The target is a cupin 2 conserved barrel domain-containing protein.

Target sequence: MKRVYSNVDQGALLLTICHFSDITESRKDLSPESECLQAAAKKIPPGTKFRPHRHNEVVRNTRHTQEAWVVLQGRVLAKFYDLDDQIILEEELSAGSCAIVYRAGHGFEVLEDETVLYEFKSGPYFGSETDKEFID

Starting nanobody, numbered sequentially along the chain: QVQLVESGGGLVQPGGSLRLSCAASRSISSAIRTGWYRQAPGKERESVASHSSSGSTYYADSVKGRFTISRDNAKNTVYLQMNSLKPEDTAVYYCTTSYVDVPPGSWGQGTQVTVSS

Folding the sequences together gives this model.
């Protein structure tokens, strides 16, 4: 599992990457508790049951749009940028790879036919005009 | 923690050259990014040049063609070759290194570059 921190905003966590082979525990917390996008990997044996429940309503104030990708099949080359918009990491993601972006610039290139991934991100969504700025 | 010590600054006339050095306390062969920033009086710190372990190299438009970033892994040293210096290049220069799973330390002292006639 990889974590990358900003040089620009010293100590700010930019991203987490977890590949399938990194998941060796019954539970692996992927994001720090302080981040608004919470993610964990679980390795669950057959016959395990989870008691049905509903979460309480909680007011949260967040300012960062954070997102995660889970590659189901195929391959992408992910590019991550520090807060000065400079490349800090390039990582190939394949089936079972998860990437979580807390505040890093990011993009990706599809390397393989039939590539499929889930994308999750914090909301609500306020429209495309205010959502993002491109890095060239 | 990574400790970084910049050196090689000084006073130089316009059109002159300087080579900055940055000694790192951790192996730079494992760094995912090395780079140089500068801060002129009254201005924000800005990225000047960087190199990623994937082979991408960046130069600010104001220095492109005049500055060259390089490194020597055996000496654990990052360099910035600055040619055709201009008064606008006057600043304190700082180096950085990034590593997987390593939070960066504080900025170093930097090295002063002054370009004046």
């Amino acid at each position: 599992m990889k974590r990358v921190y900003s040089n620009v905003d010293q100590g700010a966590l930019l991203l987490t990457i977890c590949h399938f082979s990194d998941i060796t525990e019954s539970r692996k917390d992927l994001s720090p508790e302080s981040e608004c996008l919470q993610a964990a990997a679980k390795k669950i044996p057959p016959g395990t049951k989870f008691r049905p429940h509903r979460h309480n309503e909680v007011v949260r104030n967040t300012r960062h749009t954070q997102e995660a990708w889970v590659v189901l099949q195929g391959r992408v080359l992910a590019k991550f940028y520090d807060l000065d918009d400079q490349i800090i990491l390039e990582e190939e993601l394949s089936a079972g790879s998860c990437a979580i972006v807390y505040r890093a610039g990011h993009g990706f290139e599809v390397l393989e036919d039939e590539t499929v991934l889930y994308e999750f991100k914090s909301g609500p969504y306020f429209g495309s005009e205010t959502d993002k700025e491109f890095i060239d | 923690q990574v400790q970084l010590v910049e050196s090689g600054g000084g006073l130089v006339q316009p059109g002159g050259s300087l080579r900055l050095s940055c000694a790192a306390s951790r192996s730079i062969s494992s760094a995912i990014r090395t780079g140089w920033y500068r801060q002129a009086p009254g201005k924000e710190r800005e990225s000047v040049a960087s190199h990623s372990s994937s082979g991408s190299t960046y130069y600010a438009d104001s220095v492109k063609g005049r500055f060259t970033i390089s490194r020597d892994n055996a000496k654990n040293t990052v360099y910035l070759q600055m040619n055709s210096l201009k008064p606008e290049d006057t600043a304190v220069y700082y180096c950085t290194t990034s590593y997987v799973d390593v939070p960066p330390g504080s900025w170093g002292q930097g090295t002063q570059v002054t370009v004046s006639s």

Every structure and every effect on binding described here is computed, not measured.

The Y58->L, P104->S, G105->S mutant is predicted to lose affinity relative to the starting design, its parent. In CDR2, L58 barely reaches target Q86, where the tyrosine packed. In CDR3, S104 trades packing on target Y5 and Q10 for a hydrogen bond to the backbone of target S6, while S105 makes no steady contact. Binder R33 also loses its salt bridges to target D82 and D84. These losses may outweigh the gains, and the edits are dropped.

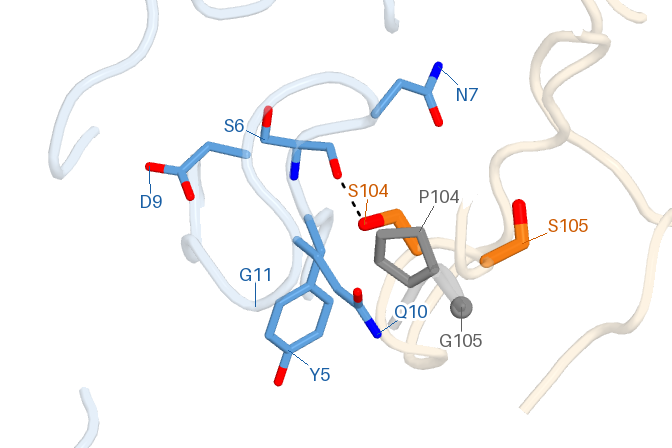
P104->S and G105->S near target Y5, S6 and Q10, with old side chains in gray, new ones in orange and target residues in blue. Here and below, any dashes link polar atoms that lie close in one sampled model; a bond that most other predictions lack is treated as absent in the text.

Next to the parent, the R33->T, Y58->N, P104->I mutant is predicted to bind far worse. Threonine in CDR1 cannot reproduce the arginine's salt bridges to target D82 and D84, and the other edits replace rings that packed on target Q86, Y5 and Q10. No reliable complex emerges, so the new contacts are unknown.

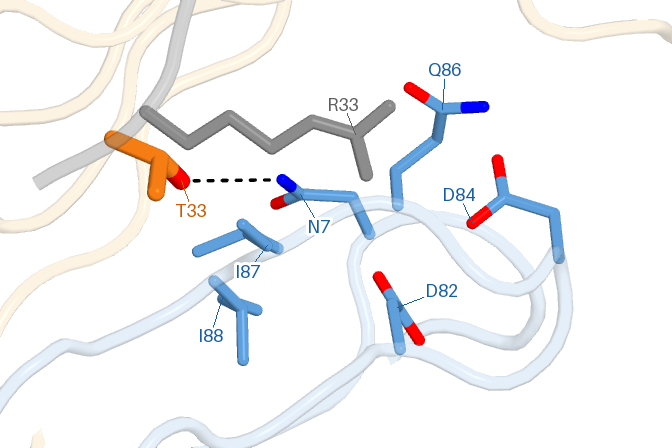
R33->T with target D82, D84, Q86 and I88.

Once V100->D is made in CDR3, the binder is expected to grip more loosely than the parent. The aspartate still packs on target K2 and takes over the backbone pairing with target R3, while binder D101 loses its hydrogen bonds there. The loop seems to shift, and the acid forms no salt bridge to repay the loss of a hydrophobic side chain.

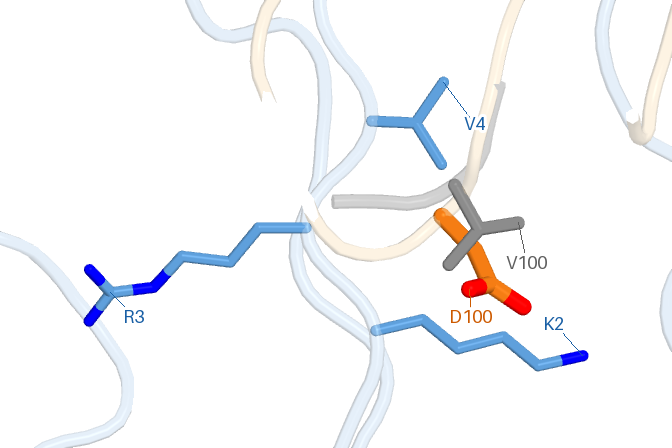
V100->D beside target K2, R3 and V4.

Versus the parent, the I32->W, S52->Y, P104->T mutant binds far worse in the prediction, with no dependable pose. Binder I32 packed on target V4 and I88, S52 grazed target I87, and P104 lay on target Y5 and Q10. The large new rings may crowd the interface, but the three edits cannot be judged separately.

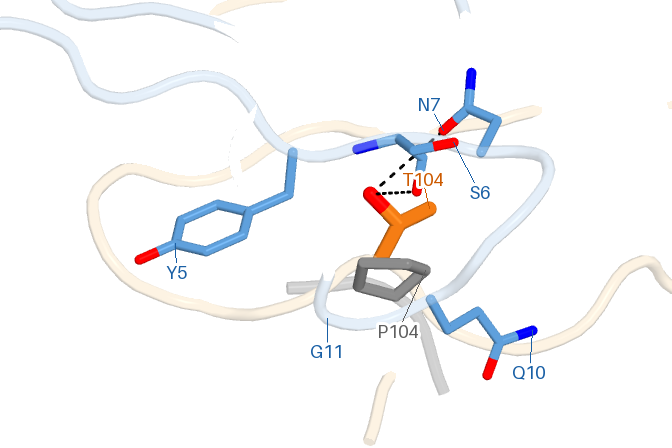
P104->T near target Y5, S6 and Q10.

With the parent as the baseline, the R33->Y, S52->I, P104->G mutant raises predicted affinity. Y33 gives up the salt bridges but keeps packing on target I88. In CDR2, I52 packs along target I87, I88, L89 and E90, where serine hardly touched. G104 only brushes the surface that proline packed against, and binder Y58 shifts from target Q86 to pack on I87 and hydrogen-bond to E90. Broader hydrophobic contact plausibly compensates for the lost charge pairs, though no edit is isolated. All three carry forward in the new parent.

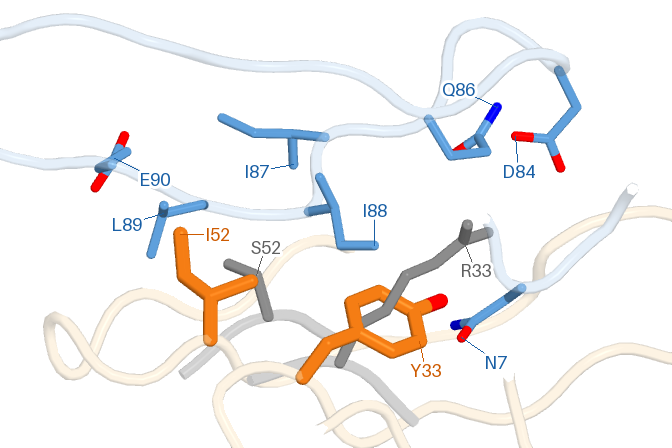
R33->Y and S52->I with target D84 and the stretch from Q86 to E90.

In the event of Y58->N, T97->R and G104->R, predicted affinity falls steeply. The mutant lacks the tyrosine that contacted target I87 and E90, and it puts long, charged side chains where CDR3 lightly touched target N7 and its neighbors. Crowding is possible, but no trustworthy pose is available to show it.

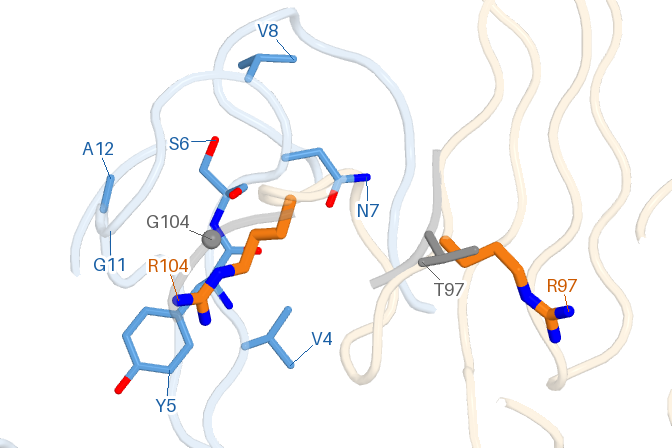
G104->R and T97->R laid onto the parent's pose, near target Y5, S6, N7 and V8.

The S53->V mutant is expected to lose affinity. Serine and valine at this CDR2 position both just graze target L89, so the contacts do not explain the loss. Placing a hydrophobic residue near a leucine does not guarantee that they pack.

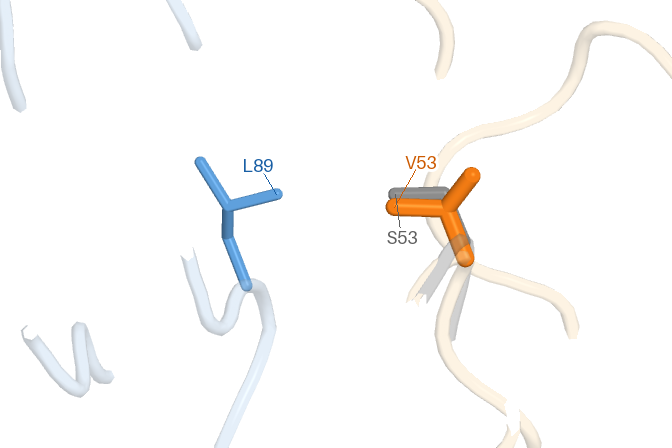
S53->V near target L89.

Next to the parent, the D101->A mutant is modelled as binding far worse, and it finds no convincing pose. Binder D101 hydrogen-bonds to the backbone of target R3 through both its own backbone and its side chain. Alanine could keep only the former, which suggests that the carboxylate helps anchor CDR3 to this target strand.

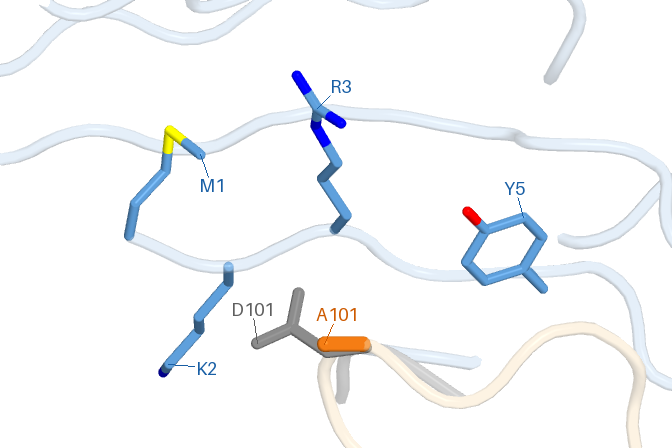
D101->A beside target M1, K2, R3 and Y5.

Once T96->W, V102->N and G104->R are made, the binder is predicted to grip far more loosely. The original CDR3 residues only skim target N7, Y5 and the nearby loop. Light contact need not mean spare room, but without a credible complex the cause stays open.

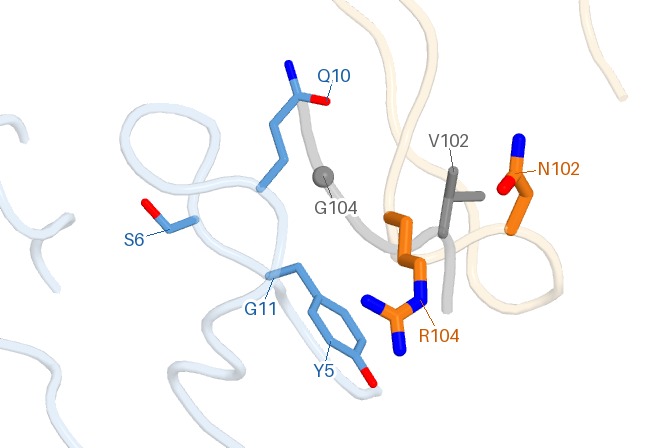
G104->R and V102->N near target Y5, S6, Q10 and G11.

Versus the parent, Y58->V is predicted to bind about equally well. Valine barely meets target I87, where tyrosine packed, and the hydrogen bond to target E90 disappears. Those contacts apparently contribute little. With no gain from the edit, the parent keeps Y58.

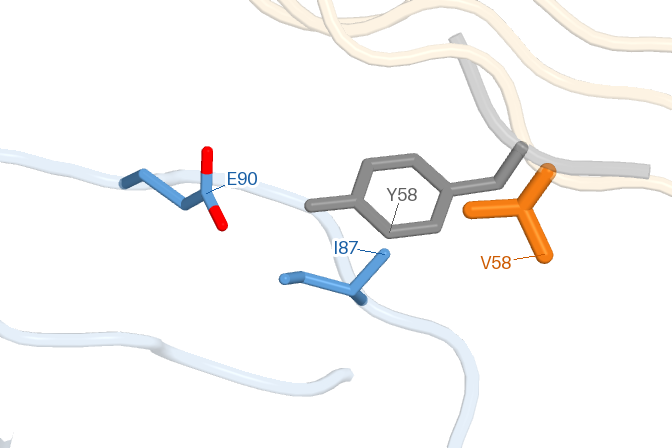
Y58->V with target I87 and E90.

With the parent as the baseline, S98->L raises computed affinity. The CDR3 serine hydrogen-bonded to target N7, whereas leucine packs on both N7 and I88. Binder T96 now hydrogen-bonds to N7 and packs on it too. The likely benefit is added nonpolar contact without leaving the target's amide unpaired. This mutant becomes the parent.

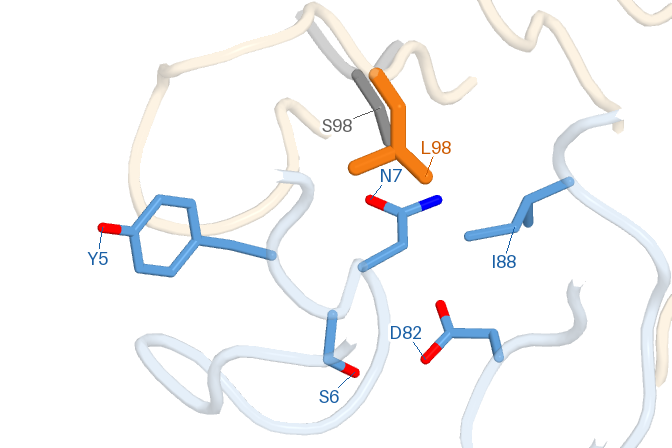
S98->L with target N7, D82 and I88.

In the event of V100->F, affinity is predicted to increase. Valine packed only on target K2, while phenylalanine also reaches V4 and L89. The ring appears to cover a hydrophobic patch formed by two target strands, which also fits the poorer result with aspartate here. F100 joins the parent.

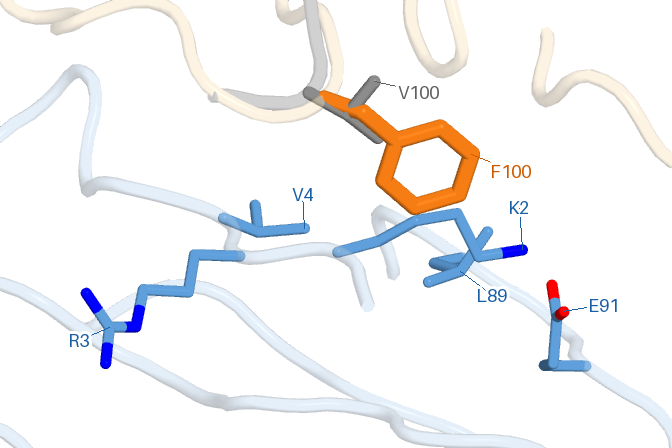
V100->F among target K2, V4 and L89.

The F100->E, V102->I, G104->Q mutant is predicted to lose a great deal of affinity, and its placement on the target is unreliable. Glutamate replaces the ring that packed on target K2, V4 and L89, while the other edits enlarge residues that grazed target Y5. An acid again seems ill-suited to binder position 100, though all three edits may contribute.

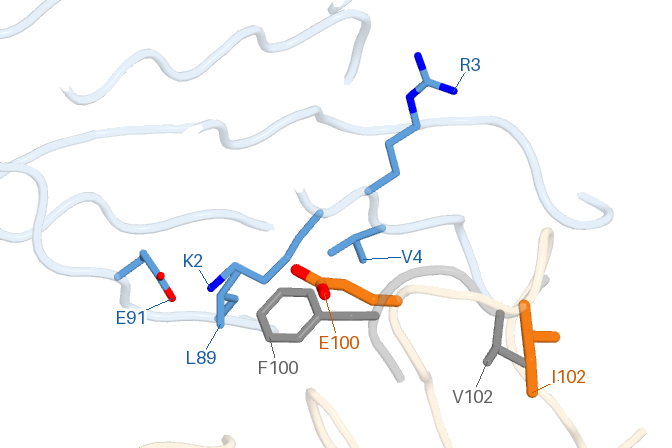
F100->E and V102->I laid onto the parent's pose, near target K2, V4 and L89.

Next to the parent, the S54->H mutant binds far worse in the model. The CDR2 serine packs on target E90 and hydrogen-bonds to it, whereas histidine scarcely touches it. New contacts from binder Y33 and S50 to target Q86 do not compensate. A small hydroxyl probably meets this carboxylate at a distance and angle that a ring cannot match.

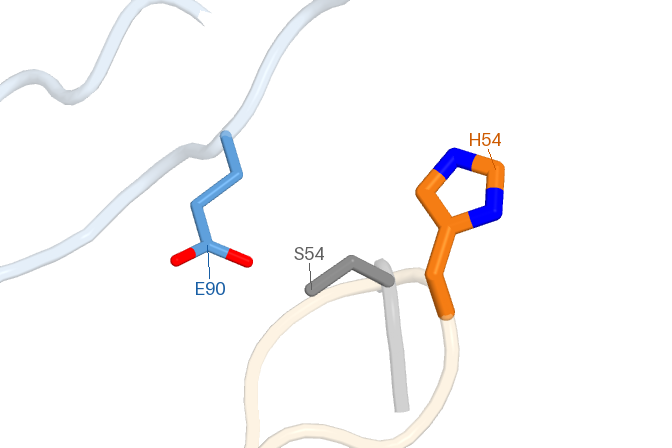
S54->H beside target E90.

Once S54->K, D101->W and G105->A are made, the expected grip is far looser, with no well-defined complex. All three parent residues make hydrogen bonds: S54 to target E90, D101 to target R3, and G105, through its backbone, to target S6 and N7. Lysine could in principle pair with E90, but the mutant removes two side chains that already proved sensitive to single edits.

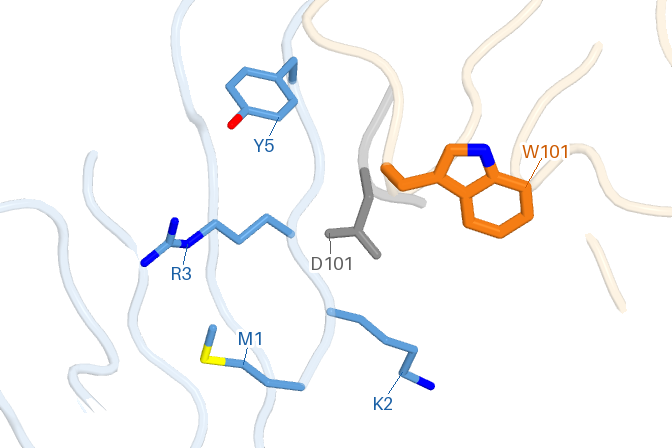
D101->W laid onto the parent's pose, beside target K2, R3 and Y5.

Versus the parent, the S56->A, L98->M, G104->D mutant is predicted to bind far worse. Binder S56 only brushed target E90, L98 packed on target N7 and I88, and G104 lay lightly along the target's Y5 to G11 region. The pose is too uncertain to read. A side chain at binder position 104 may hinder the loop's approach, but that position never changes alone.

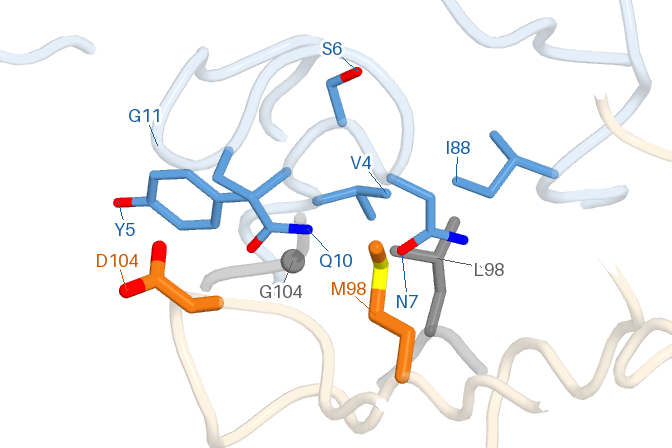
L98->M and G104->D near target Y5, N7, Q10 and I88.

With the parent as the baseline, the Y33->W, S53->V, T97->H mutant sharply lowers predicted affinity. W33 still packs on target I88 and adds a hydrogen bond to the backbone of target I87. H97 keeps the backbone hydrogen bond to target N7, and V53 loses only a faint touch on target L89. These contacts do not account for so large a drop, although S53->V is also unfavorable alone.

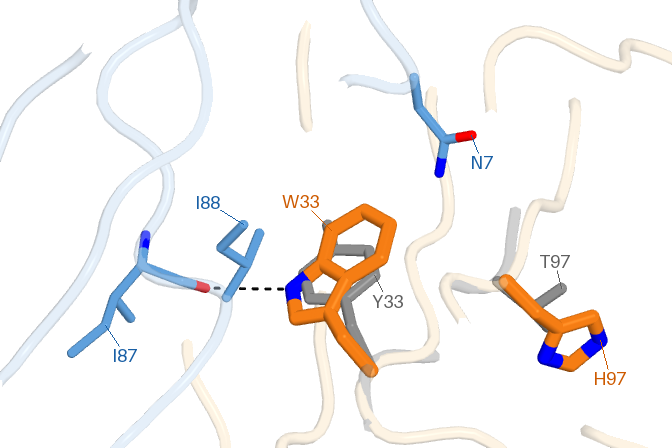
Y33->W and T97->H with target N7, I87 and I88.

In the event of Y33->H, affinity is expected to decrease. Histidine packs on target I88 as tyrosine does, and binder S50 gains a hydrogen bond to target Q86, so no lost contact explains the result. Perhaps the smaller, more polar ring covers the isoleucine less well. The parent keeps Y33.

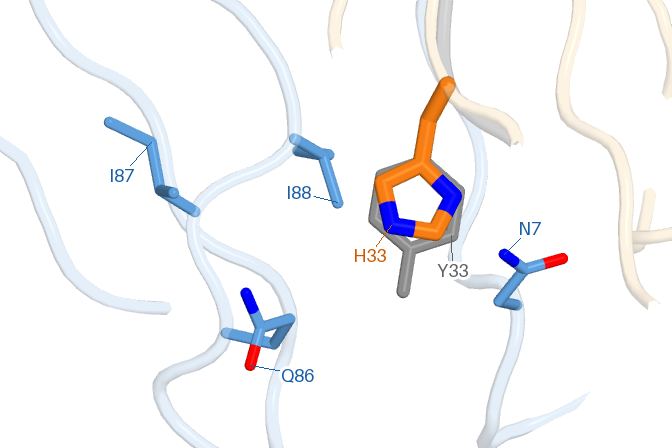
Y33->H near target Q86, I87 and I88.

The best design overall carries R33->Y, S52->I, S98->L, V100->F and P104->G. It has a confidently modelled interface and is predicted to bind far better than the start.

Final sequence: QVQLVESGGGLVQPGGSLRLSCAASRSISSAIYTGWYRQAPGKERESVASHISSGSTYYADSVKGRFTISRDNAKNTVYLQMNSLKPEDTAVYYCTTLYFDVPGGSWGQGTQVTVSS

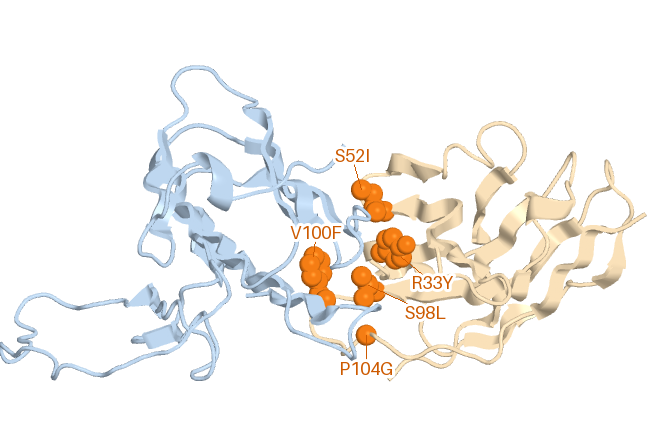
The whole final complex, with the target in pale blue, the binder in pale orange and the side chains that differ from the start as orange spheres.

The predictions favor a binder that covers the hydrophobic surface of target V4, I87, I88 and L89. Leucine at binder position 98 and phenylalanine at 100 have the clearest support, since each helps as a single edit. Binder I32, Y33 and I52 complete this packing, with tyrosine preferred over histidine at 33. The starting salt bridges to target D82 and D84 appear dispensable in this setting.

Around that surface, the predictions favor well-placed hydrogen bonds: binder S54 to target E90, D101 to the backbone of target R3, T96 to target N7, and the backbone of T97 and G105 to the target's S6 and N7 segment. Framework residues Y37, S47 and W107 add bonds to target D84, Q86 and N7, respectively, while binder position 58 tolerates valine as well as tyrosine.

The changes to avoid on this evidence are an acid at binder position 100, loss of the aspartate at 101, histidine at 54 and valine at 53. Keeping glycine at 104 and 105 and avoiding bulk at 96 and 97 also look prudent, though that advice rests only on combined edits.